Editing an antibody Fv against an SH3 domain

The surface this antibody Fv covers is a patch of aromatic side chains, bordered by charged loops, a short helix and a strand. It belongs to an SH3 domain-containing protein from Rhabditida. All structures and outcomes here are computed, with each edit judged by a predicted interface score and none confirmed by experiment.

The target sequence is: MVLGTALARYHYDATPDEAGGTIITMNEGDELLLLERDMGDGWTRVRHRISNAEGFVPTSYLDCKWYGSSTSR

The starting design is: VH: QVQLQQWGAGLLKPSETLSLTCGVYGESFSNHLWSWVRQPPGKRLEWIGEINHSGSTKYHPSLKSRVTISLDMSKNQFSLNLTSVTAADTAVYFCARIGDGLSNAFDPWGQGTLVTVSS VL: DIQMTQSPSFVSASVGDRVTITCRASQGDTYGVAWYQQKPGKAPKLVIYAADKLQSGVPSRFSGSGSGTEFTLTISSLQPEDFATYYCQHAFGNPSFGQGTKLEIK

Folding the sequences together gives this model.
């Protein structure tokens, strides 16, 4: 289920339009668990390590470390 | 499709300020990172820095004291200022977006602007 | 910051040849790298991202592989339009690029 870890490179506030359980807020330096790969829309599903909130954050705002090799699957 | 077009003066004297602008067409600044990258003649690409939609920046440590990247949300543009230029700053300068996806690769790129600092 | 070192710096090859270019990262990790093609006077063009994923519109003769500190770009049957300079890029923290590999016709 957990595919890797990430650090937030930037703060991101979910706006009121985004808030509703699918997009979450993170602070720069937060550690996150990677739950799904970005499907090409620029969003990555994560679990915040401390708060356990789950939802999407901007993929480009993450420094990701995926478990397992990027070699052929 | 997102497209980047860039402009600015290409010939500078030493000590002047390099100033370039990149126009973003086909999307807003939203959750992407917007970057400047340069390439001295015959040398590797060098990341200069980046800015996000809220104006937060990160810069290459060797340039941090001289570089400013800024947004103009109303014009959907972002800019590069590099102060106190020398001949070592002669390069082709590109704006670029960090592409969507897991690699944080750059796509698309602007067309490039050659900036020459006279000696 | 992570430093990227490419080898070889220069390849002389013929149309139809198989070419492999290597990029080595200064620190080991499981992150993928990107590969770019650049022709004189043009912006870089993304070819491979995440180590092994082909960018839309790029011919299937291009492939990538690798993990940890070592990554490769392979062109399986070189075409005239493939003669260019190739750069790898690592994007954990601040992005960094290899020094490039110039691929020229023999």
């Amino acid at each position: 289920m957990v595919l890797g870890t990430a650090l937030a490179r930037y703060h991101y506030d979910a706006t009121p339009d985004e808030a509703g359980g699918t997009i979450i807020t993170m602070n720069e330096g937060d550690e996150l668990l990677l739950l799904e790969r970005d499907m090409g829309d620029g969003w990555t599903r994560v679990r915040h390590r401390i708060s356990n909130a789950e939802g999407f954050v901007p993929t480009s705002y993450l420094d990701c470390k995926w478990y397992g090799s990027s070699t052929s699957r | 499709q997102v497209q980047l077009q860039q402009w600015g003066a290409g010939l500078l004297k030493p000590s002047e300020t390099l100033s370039l602008t990149c126009g973003v067409y086909g999307e807003s600044f939203s959750n992407h990172l917007w970057s400047w990258v340069r390439q001295p003649p015959g040398k590797r690409l060098e990341w200069i820095g980046e800015i996000n939609h809220s104006g937060s920046t990160k810069y290459h440590p060797s340039l941090k004291s001289r570089v400013t990247i800024s947004l103009d949300m109303s014009k959907n543009q972002f800019s590069l200022n590099l102060t106190s230029v020398t001949a070592a700053d002669t390069a082709v300068y590109f704006c670029a977006r960090i592409g969507d996806g897991l690699s944080n690769a750059f796509d698309p790129w602007g067309q490039g602007t050659l900036v020459t600092v006279s000696s | 910051d992570i430093q990227m070192t490419q080898s070889p710096s220069f390849v002389s090859a013929s149309v139809g040849d198989r070419v492999t270019i290597t990029c080595r990262a200064s620190q080991g990790d499981t992150y993928g790298v990107a590969w770019y093609q650049q022709k004189p006077g043009k912006a870089p063009k993304l070819v491979i991202y995440a180590a092994d994923k082909l960018q839309s519109g790029v011919p299937s003769r291009f492939s990538g592989s690798g993990s940890g500190t070592e990554f490769t770009l392979t062109i399986s049957s070189l075409q005239p339009e493939d003669f260019a300079t190739y750069y790898c890029q690592h994007a954990f923290g601040n992005p960094s690029f290899g020094q490039g590999t110039k691929l020229e016709i023999k």

Numbering runs sequentially along each chain, without an antibody numbering scheme. Binder residues are marked VH or VL, and each trial edits the best design so far, called the reference. At the start, VH L33 and VH N52 rest against target Y10 and Y61, while VH E50 and VH K58 form salt bridges with target R9 and E28, respectively.

Trial 1 combines VH N31D with VL N94Q and is inferior by the score. In CDR-H1, VH N31 lies against target W43 and P58 and hydrogen bonds through its backbone to S60, whereas the aspartate only grazes the surface. In CDR-L3, the longer glutamine loses the hydrogen bond to target R9. Either edit could be responsible.

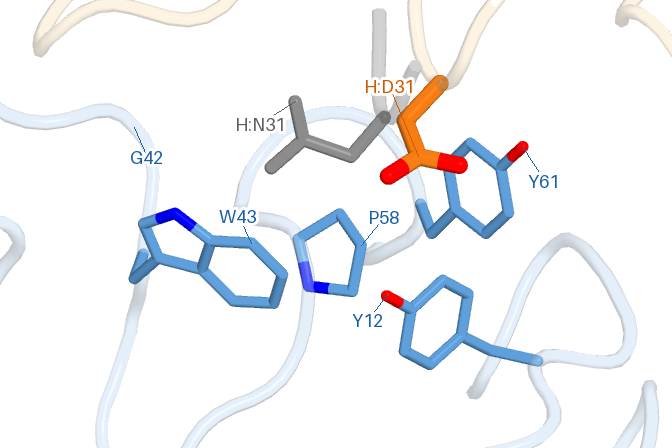
VH N31D near target Y12, W43, P58 and Y61, with the old side chain gray, the new one orange and target residues blue. In every panel, a dashed line is a polar contact in that particular model; the text counts only contacts that most of the models share.

Trial 2, VH K58S with VL A50L, is also inferior. The CDR-H2 lysine lies along target R9 and Y10 and pairs with E28; serine offers just a hydrogen bond to Y10. The new CDR-L2 leucine meets target D38, but the pose shifts and VH N52 leaves the target tyrosines.

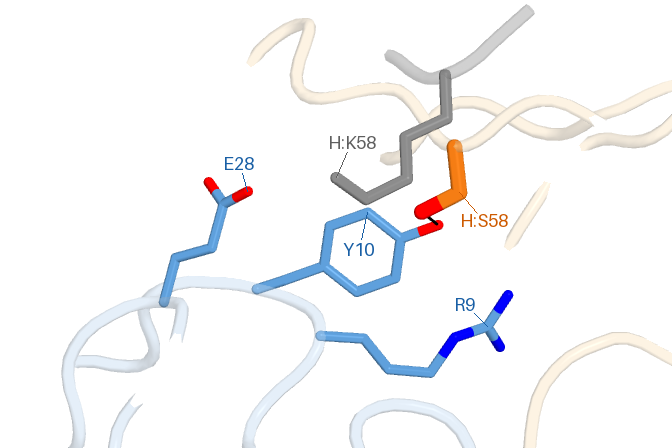
VH K58S beside target R9, Y10 and E28.

Trial 3 makes VH G99Y in CDR-H3, and the score rates it inferior. Neither glycine nor tyrosine keeps a steady hold on the target, although VH D100 gains contact with target S60. The contacts do not explain the drop.

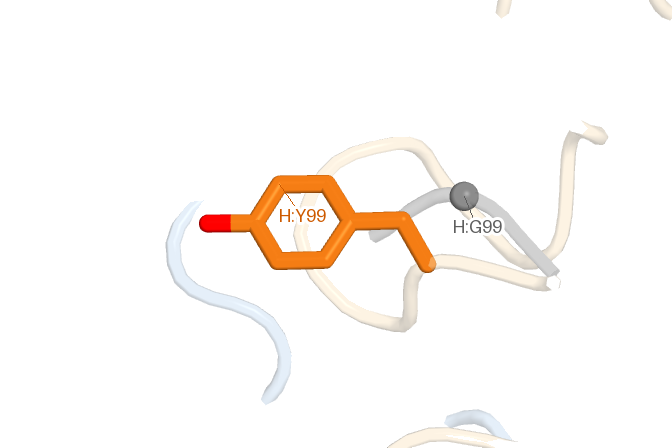
VH G99Y, with no target residue close enough to draw.

Trial 4 pairs VH E50P with VL T30N and is far inferior, with no reliable pose predicted. Proline cannot supply the CDR-H2 glutamate's salt bridge to target R9 or its hydrogen bond to Y10, and may distort the backbone. VL T30 has no steady contact to lose, so the proline is the likelier cause, though it is not tested alone.

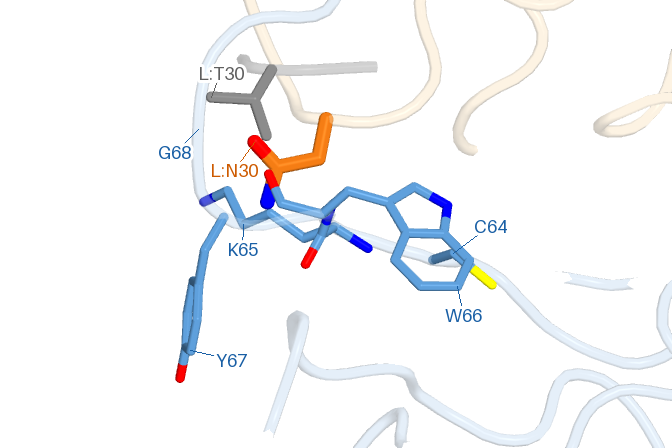
VL T30N laid onto the reference pose, near target C64 through G68.

In trial 5, VH L33Y and VH G101Y together are far inferior by the score. VH L33 nestles against target Y10, S60 and Y61, while VH G101 just brushes target D38. The variant cannot be placed with confidence, perhaps because one or both new rings crowd the interface.

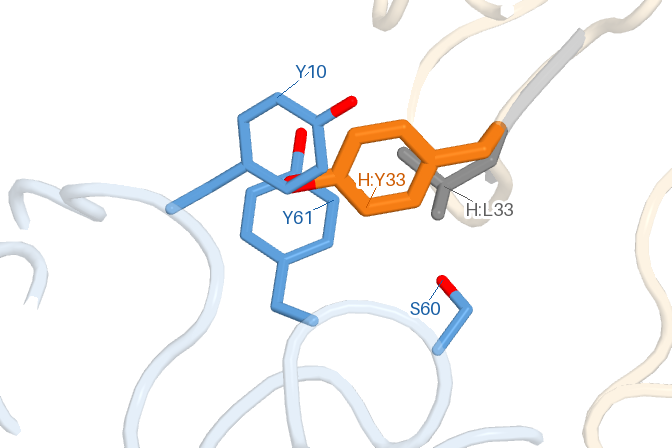
VH L33Y laid onto the reference pose, beside target Y10, S60 and Y61.

Trial 6, VH N52R, is far inferior. The CDR-H2 asparagine sits against target Y10 and Y61, and with arginine no dependable pose emerges. A long, charged side chain probably fits poorly against these rings.

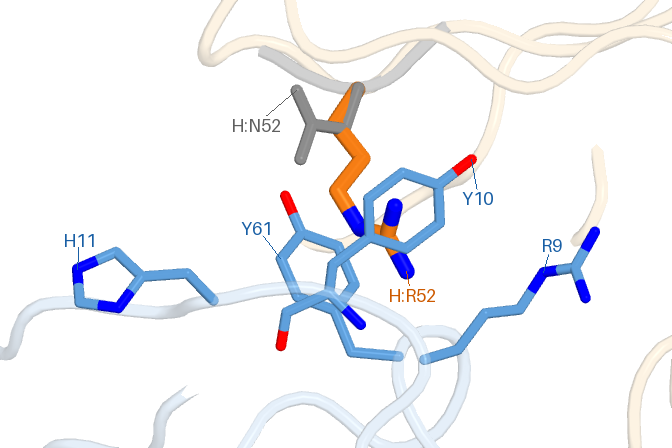
VH N52R laid onto the reference pose, near target R9, Y10, H11 and Y61.

Trial 7, VH N52V, is superior by the score. Valine touches the same target residues as asparagine, Y10 and Y61, so the gain may come from a compact, nonpolar side chain better suiting their aromatic surfaces. This design becomes the reference.

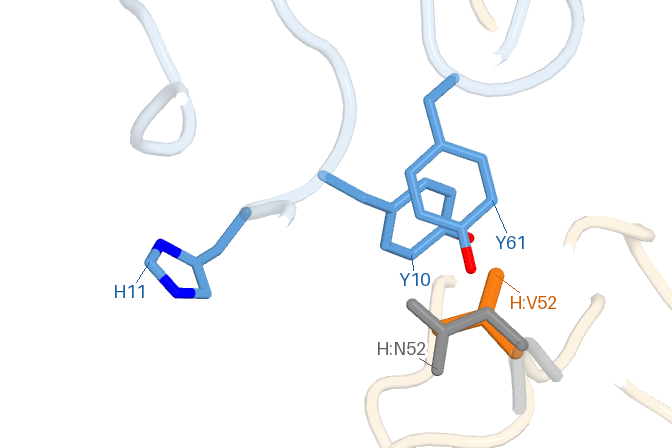
VH N52V beside target Y10, H11 and Y61.

Trial 8 adds VH G99Y to this new reference and is inferior. Where glycine has no steady contact, tyrosine only skims target G40. VH D100 gains contact with target T59 and S60, but VH N31 loses target W43 and VL Y31 loses target K65, apparently a poor exchange.

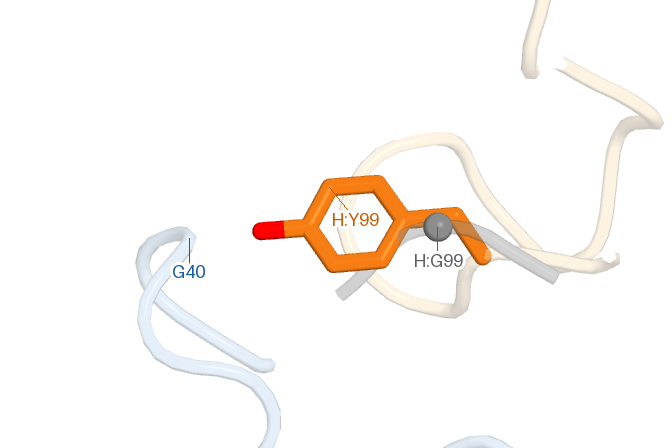
VH G99Y near target G40.

Trial 9 joins VH D100K to VL D52L, and the result is inferior. Both aspartates lie at the fringe of the interface. The lysine now rests on target D41 and G42, and the leucine on target T71, so the added contacts leave the decline unexplained.

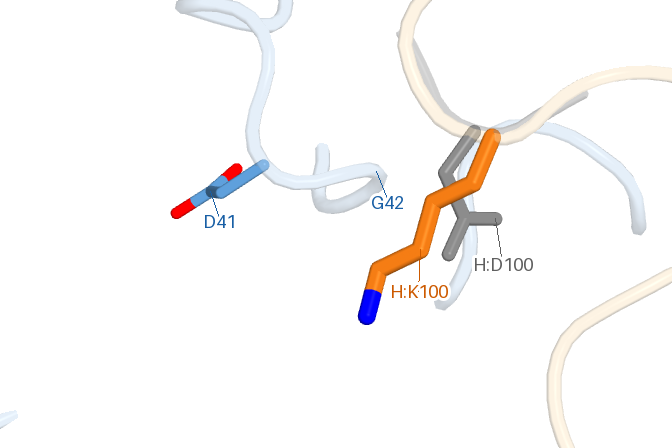
VH D100K beside target D41 and G42.

With VL Y31R, trial 10 is inferior by the score. In the reference, this CDR-L1 tyrosine covers target C64, K65 and W66 and hydrogen bonds to the W66 backbone. Arginine instead reaches target S70 and the G68 backbone, which seems not to make up for leaving the strand.

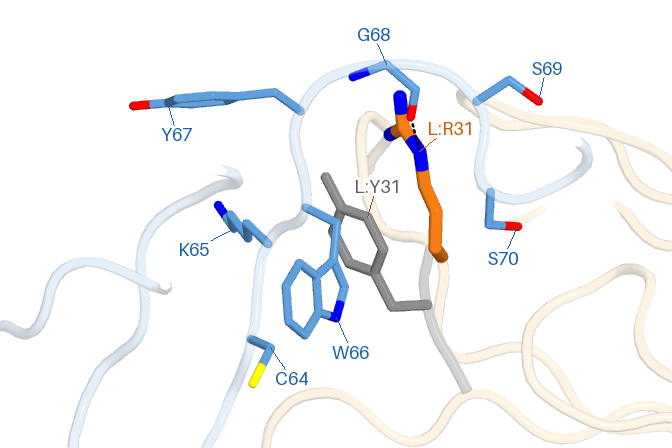
VL Y31R along target C64 through S70.

Trial 11, VH N31G, is about level with the reference and is not kept. Glycine gives up the packing against target W43 and P58 and the hydrogen bond to S60, while VH D100 picks up target D41. Either the asparagine contributes little here or the new contact compensates.

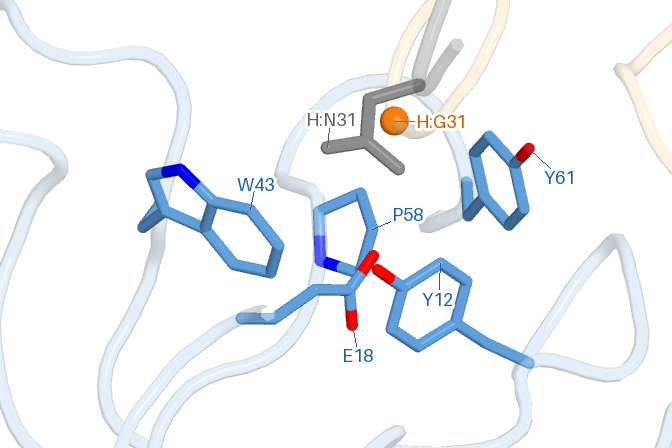
VH N31G near target Y12, W43, P58 and Y61.

Trial 12 introduces VL G93Y and is far inferior. Both residues make backbone hydrogen bonds to target R9 and D63, so the contacts offer no explanation. CDR-L3 may need glycine's small size or backbone freedom.

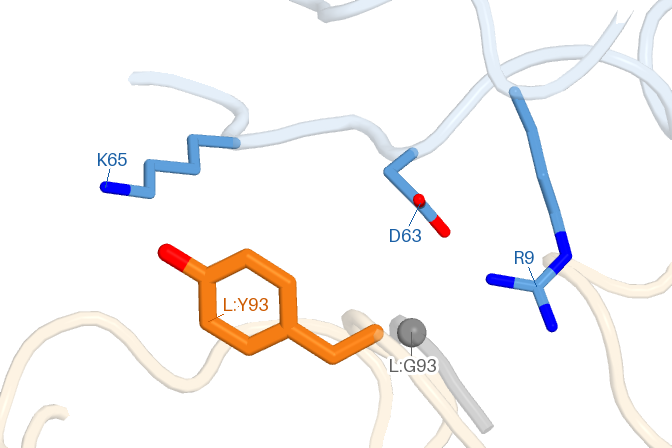
VL G93Y beside target R9, D63 and K65.

In trial 13, VH K58N proves far inferior and yields no trustworthy pose. Lysine lies along target R9 and Y10, hydrogen bonds to the R9 backbone and pairs with E28. Asparagine, like the earlier serine, is short and neutral, suggesting that reach, positive charge or both matter here.

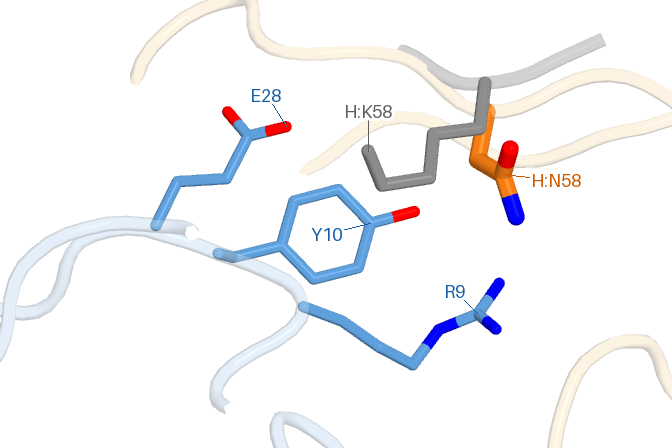
VH K58N beside target R9, Y10 and E28.

Trial 14 combines VL T30G and VL F92S, giving an inferior design. VL position 30 is peripheral before and after. VL F92, however, spreads over target D63, C64 and K65, while serine hardly reaches D63. Losing the ring is the more plausible cause, though the edits are not separated.

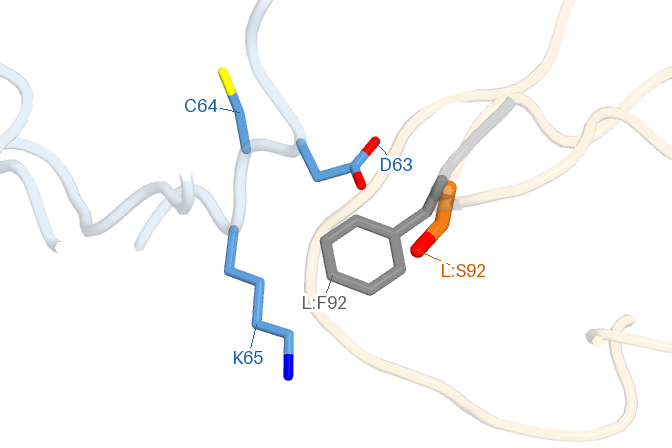
VL F92S beside target D63, C64 and K65.

Trial 15, VL Y31L, is inferior by the score. Leucine loses the tyrosine's packing and hydrogen bond along target C64 to W66, and merely brushes T71. Taken with the arginine result, this suggests the strand favors a ring that can also hydrogen bond.

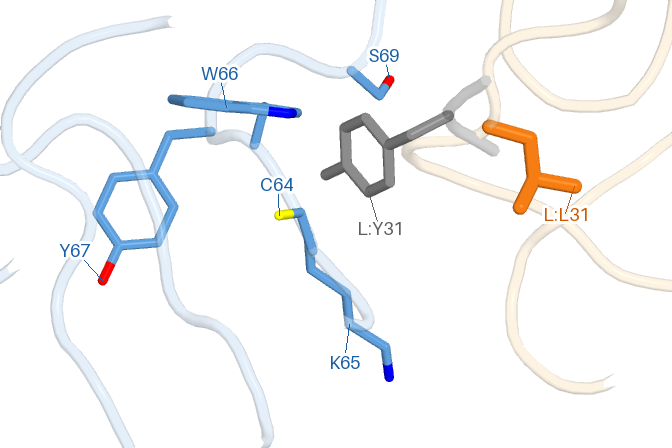
VL Y31L near target C64, K65, W66, Y67 and S69.

Trial 16 pairs VH S30R with VH D100G and is superior. The CDR-H1 serine has no steady contact, but arginine lies against target Y12, hydrogen bonds to it and forms a salt bridge with E18. VH N31 also gains a hydrogen bond to target Y12, while VL Y31 loses its packing on target K65. VH position 100 touches the target only lightly either way. The arginine offers the clearer explanation, but neither edit is isolated, and both pass into the reference.

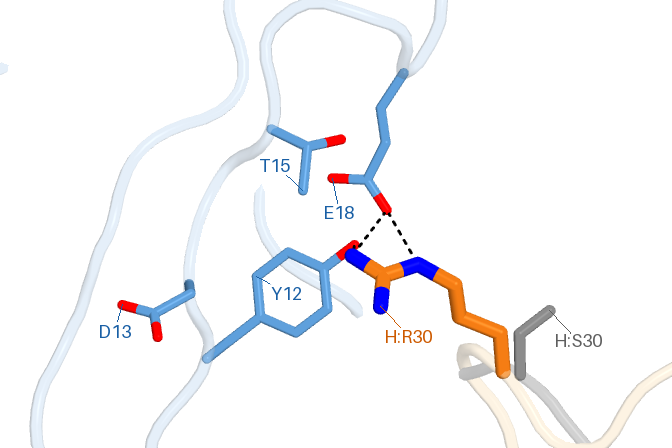
VH S30R beside target Y12, D13, T15 and E18.

Trial 17 makes VH L33F, which the score rates far inferior. Leucine's fit against target Y10, S60 and Y61 gives way to an uncertain pose. This single edit agrees with the earlier variant carrying tyrosine here: the site probably lacks room for a ring.

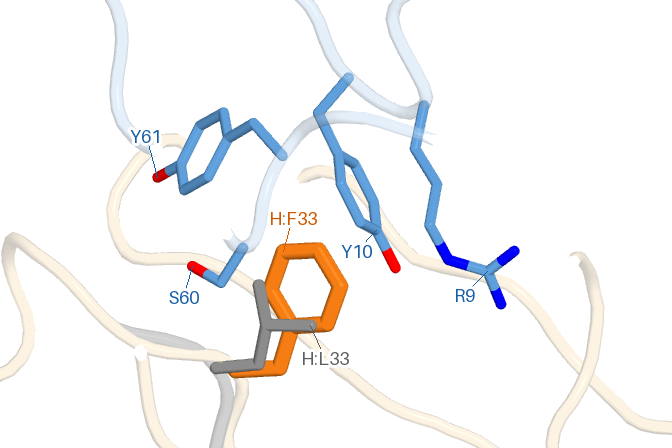
VH L33F near target R9, Y10, S60 and Y61.

Trial 18 returns to VH G99Y and is superior by the score. Glycine still has no steady contact, but tyrosine now hydrogen bonds to the backbone of target G40 and rests on D41, and the edit is kept. Only VH S30R and VH D100G distinguish this design from trial 8. The neighboring glycine may free CDR-H3 to position the ring, though the arginine could also contribute.

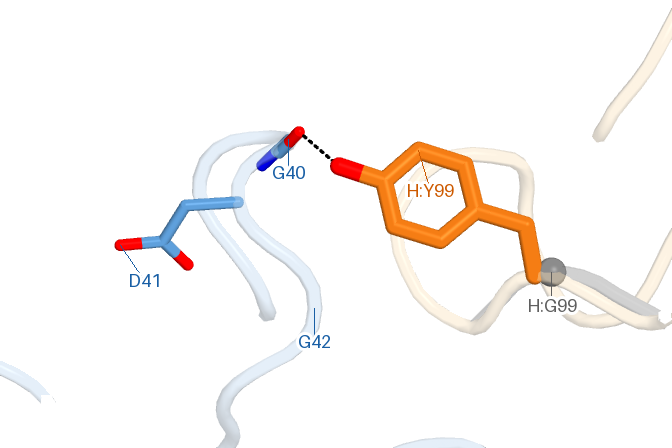
VH G99Y beside target G40, D41 and G42.

The best design overall carries VH S30R, N52V, G99Y and D100G, with VL unchanged. It is far superior to the start by the score, and its interface is predicted with confidence.

Its sequence is: VH: QVQLQQWGAGLLKPSETLSLTCGVYGESFRNHLWSWVRQPPGKRLEWIGEIVHSGSTKYHPSLKSRVTISLDMSKNQFSLNLTSVTAADTAVYFCARIYGGLSNAFDPWGQGTLVTVSS VL: DIQMTQSPSFVSASVGDRVTITCRASQGDTYGVAWYQQKPGKAPKLVIYAADKLQSGVPSRFSGSGSGTEFTLTISSLQPEDFATYYCQHAFGNPSFGQGTKLEIK

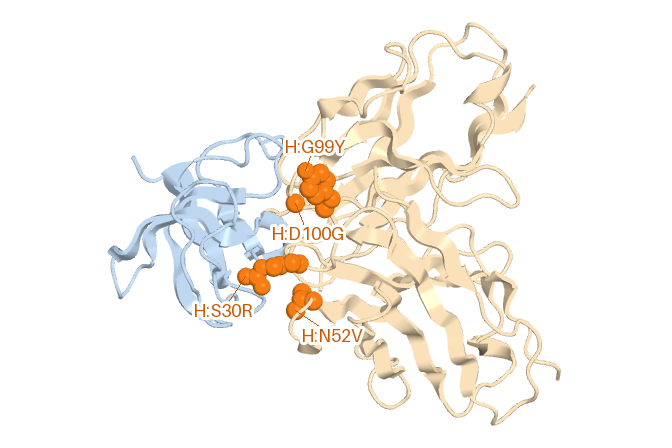
The whole final complex, with the target pale blue, the binder pale orange and side chains that differ from the start as orange spheres.

The predictions favor a binder that meets target Y10 and Y61 with modest aliphatic side chains, VH L33 and VH V52, and surrounds them with complementary charges: VH E50 for target R9, VH K58 for target E28 and probably VH R30 for target E18. Along the target strand from D63 to W66, they favor aromatic VL Y31 and probably VL F92, with VL G93 kept as glycine. VH Y99 helps at target G40 and D41, but in these trials only alongside VH R30 and VH G100. The changes to avoid are a ring at VH 33 or VL 93, a long charged side chain at VH 52, and a short neutral one at VH 58.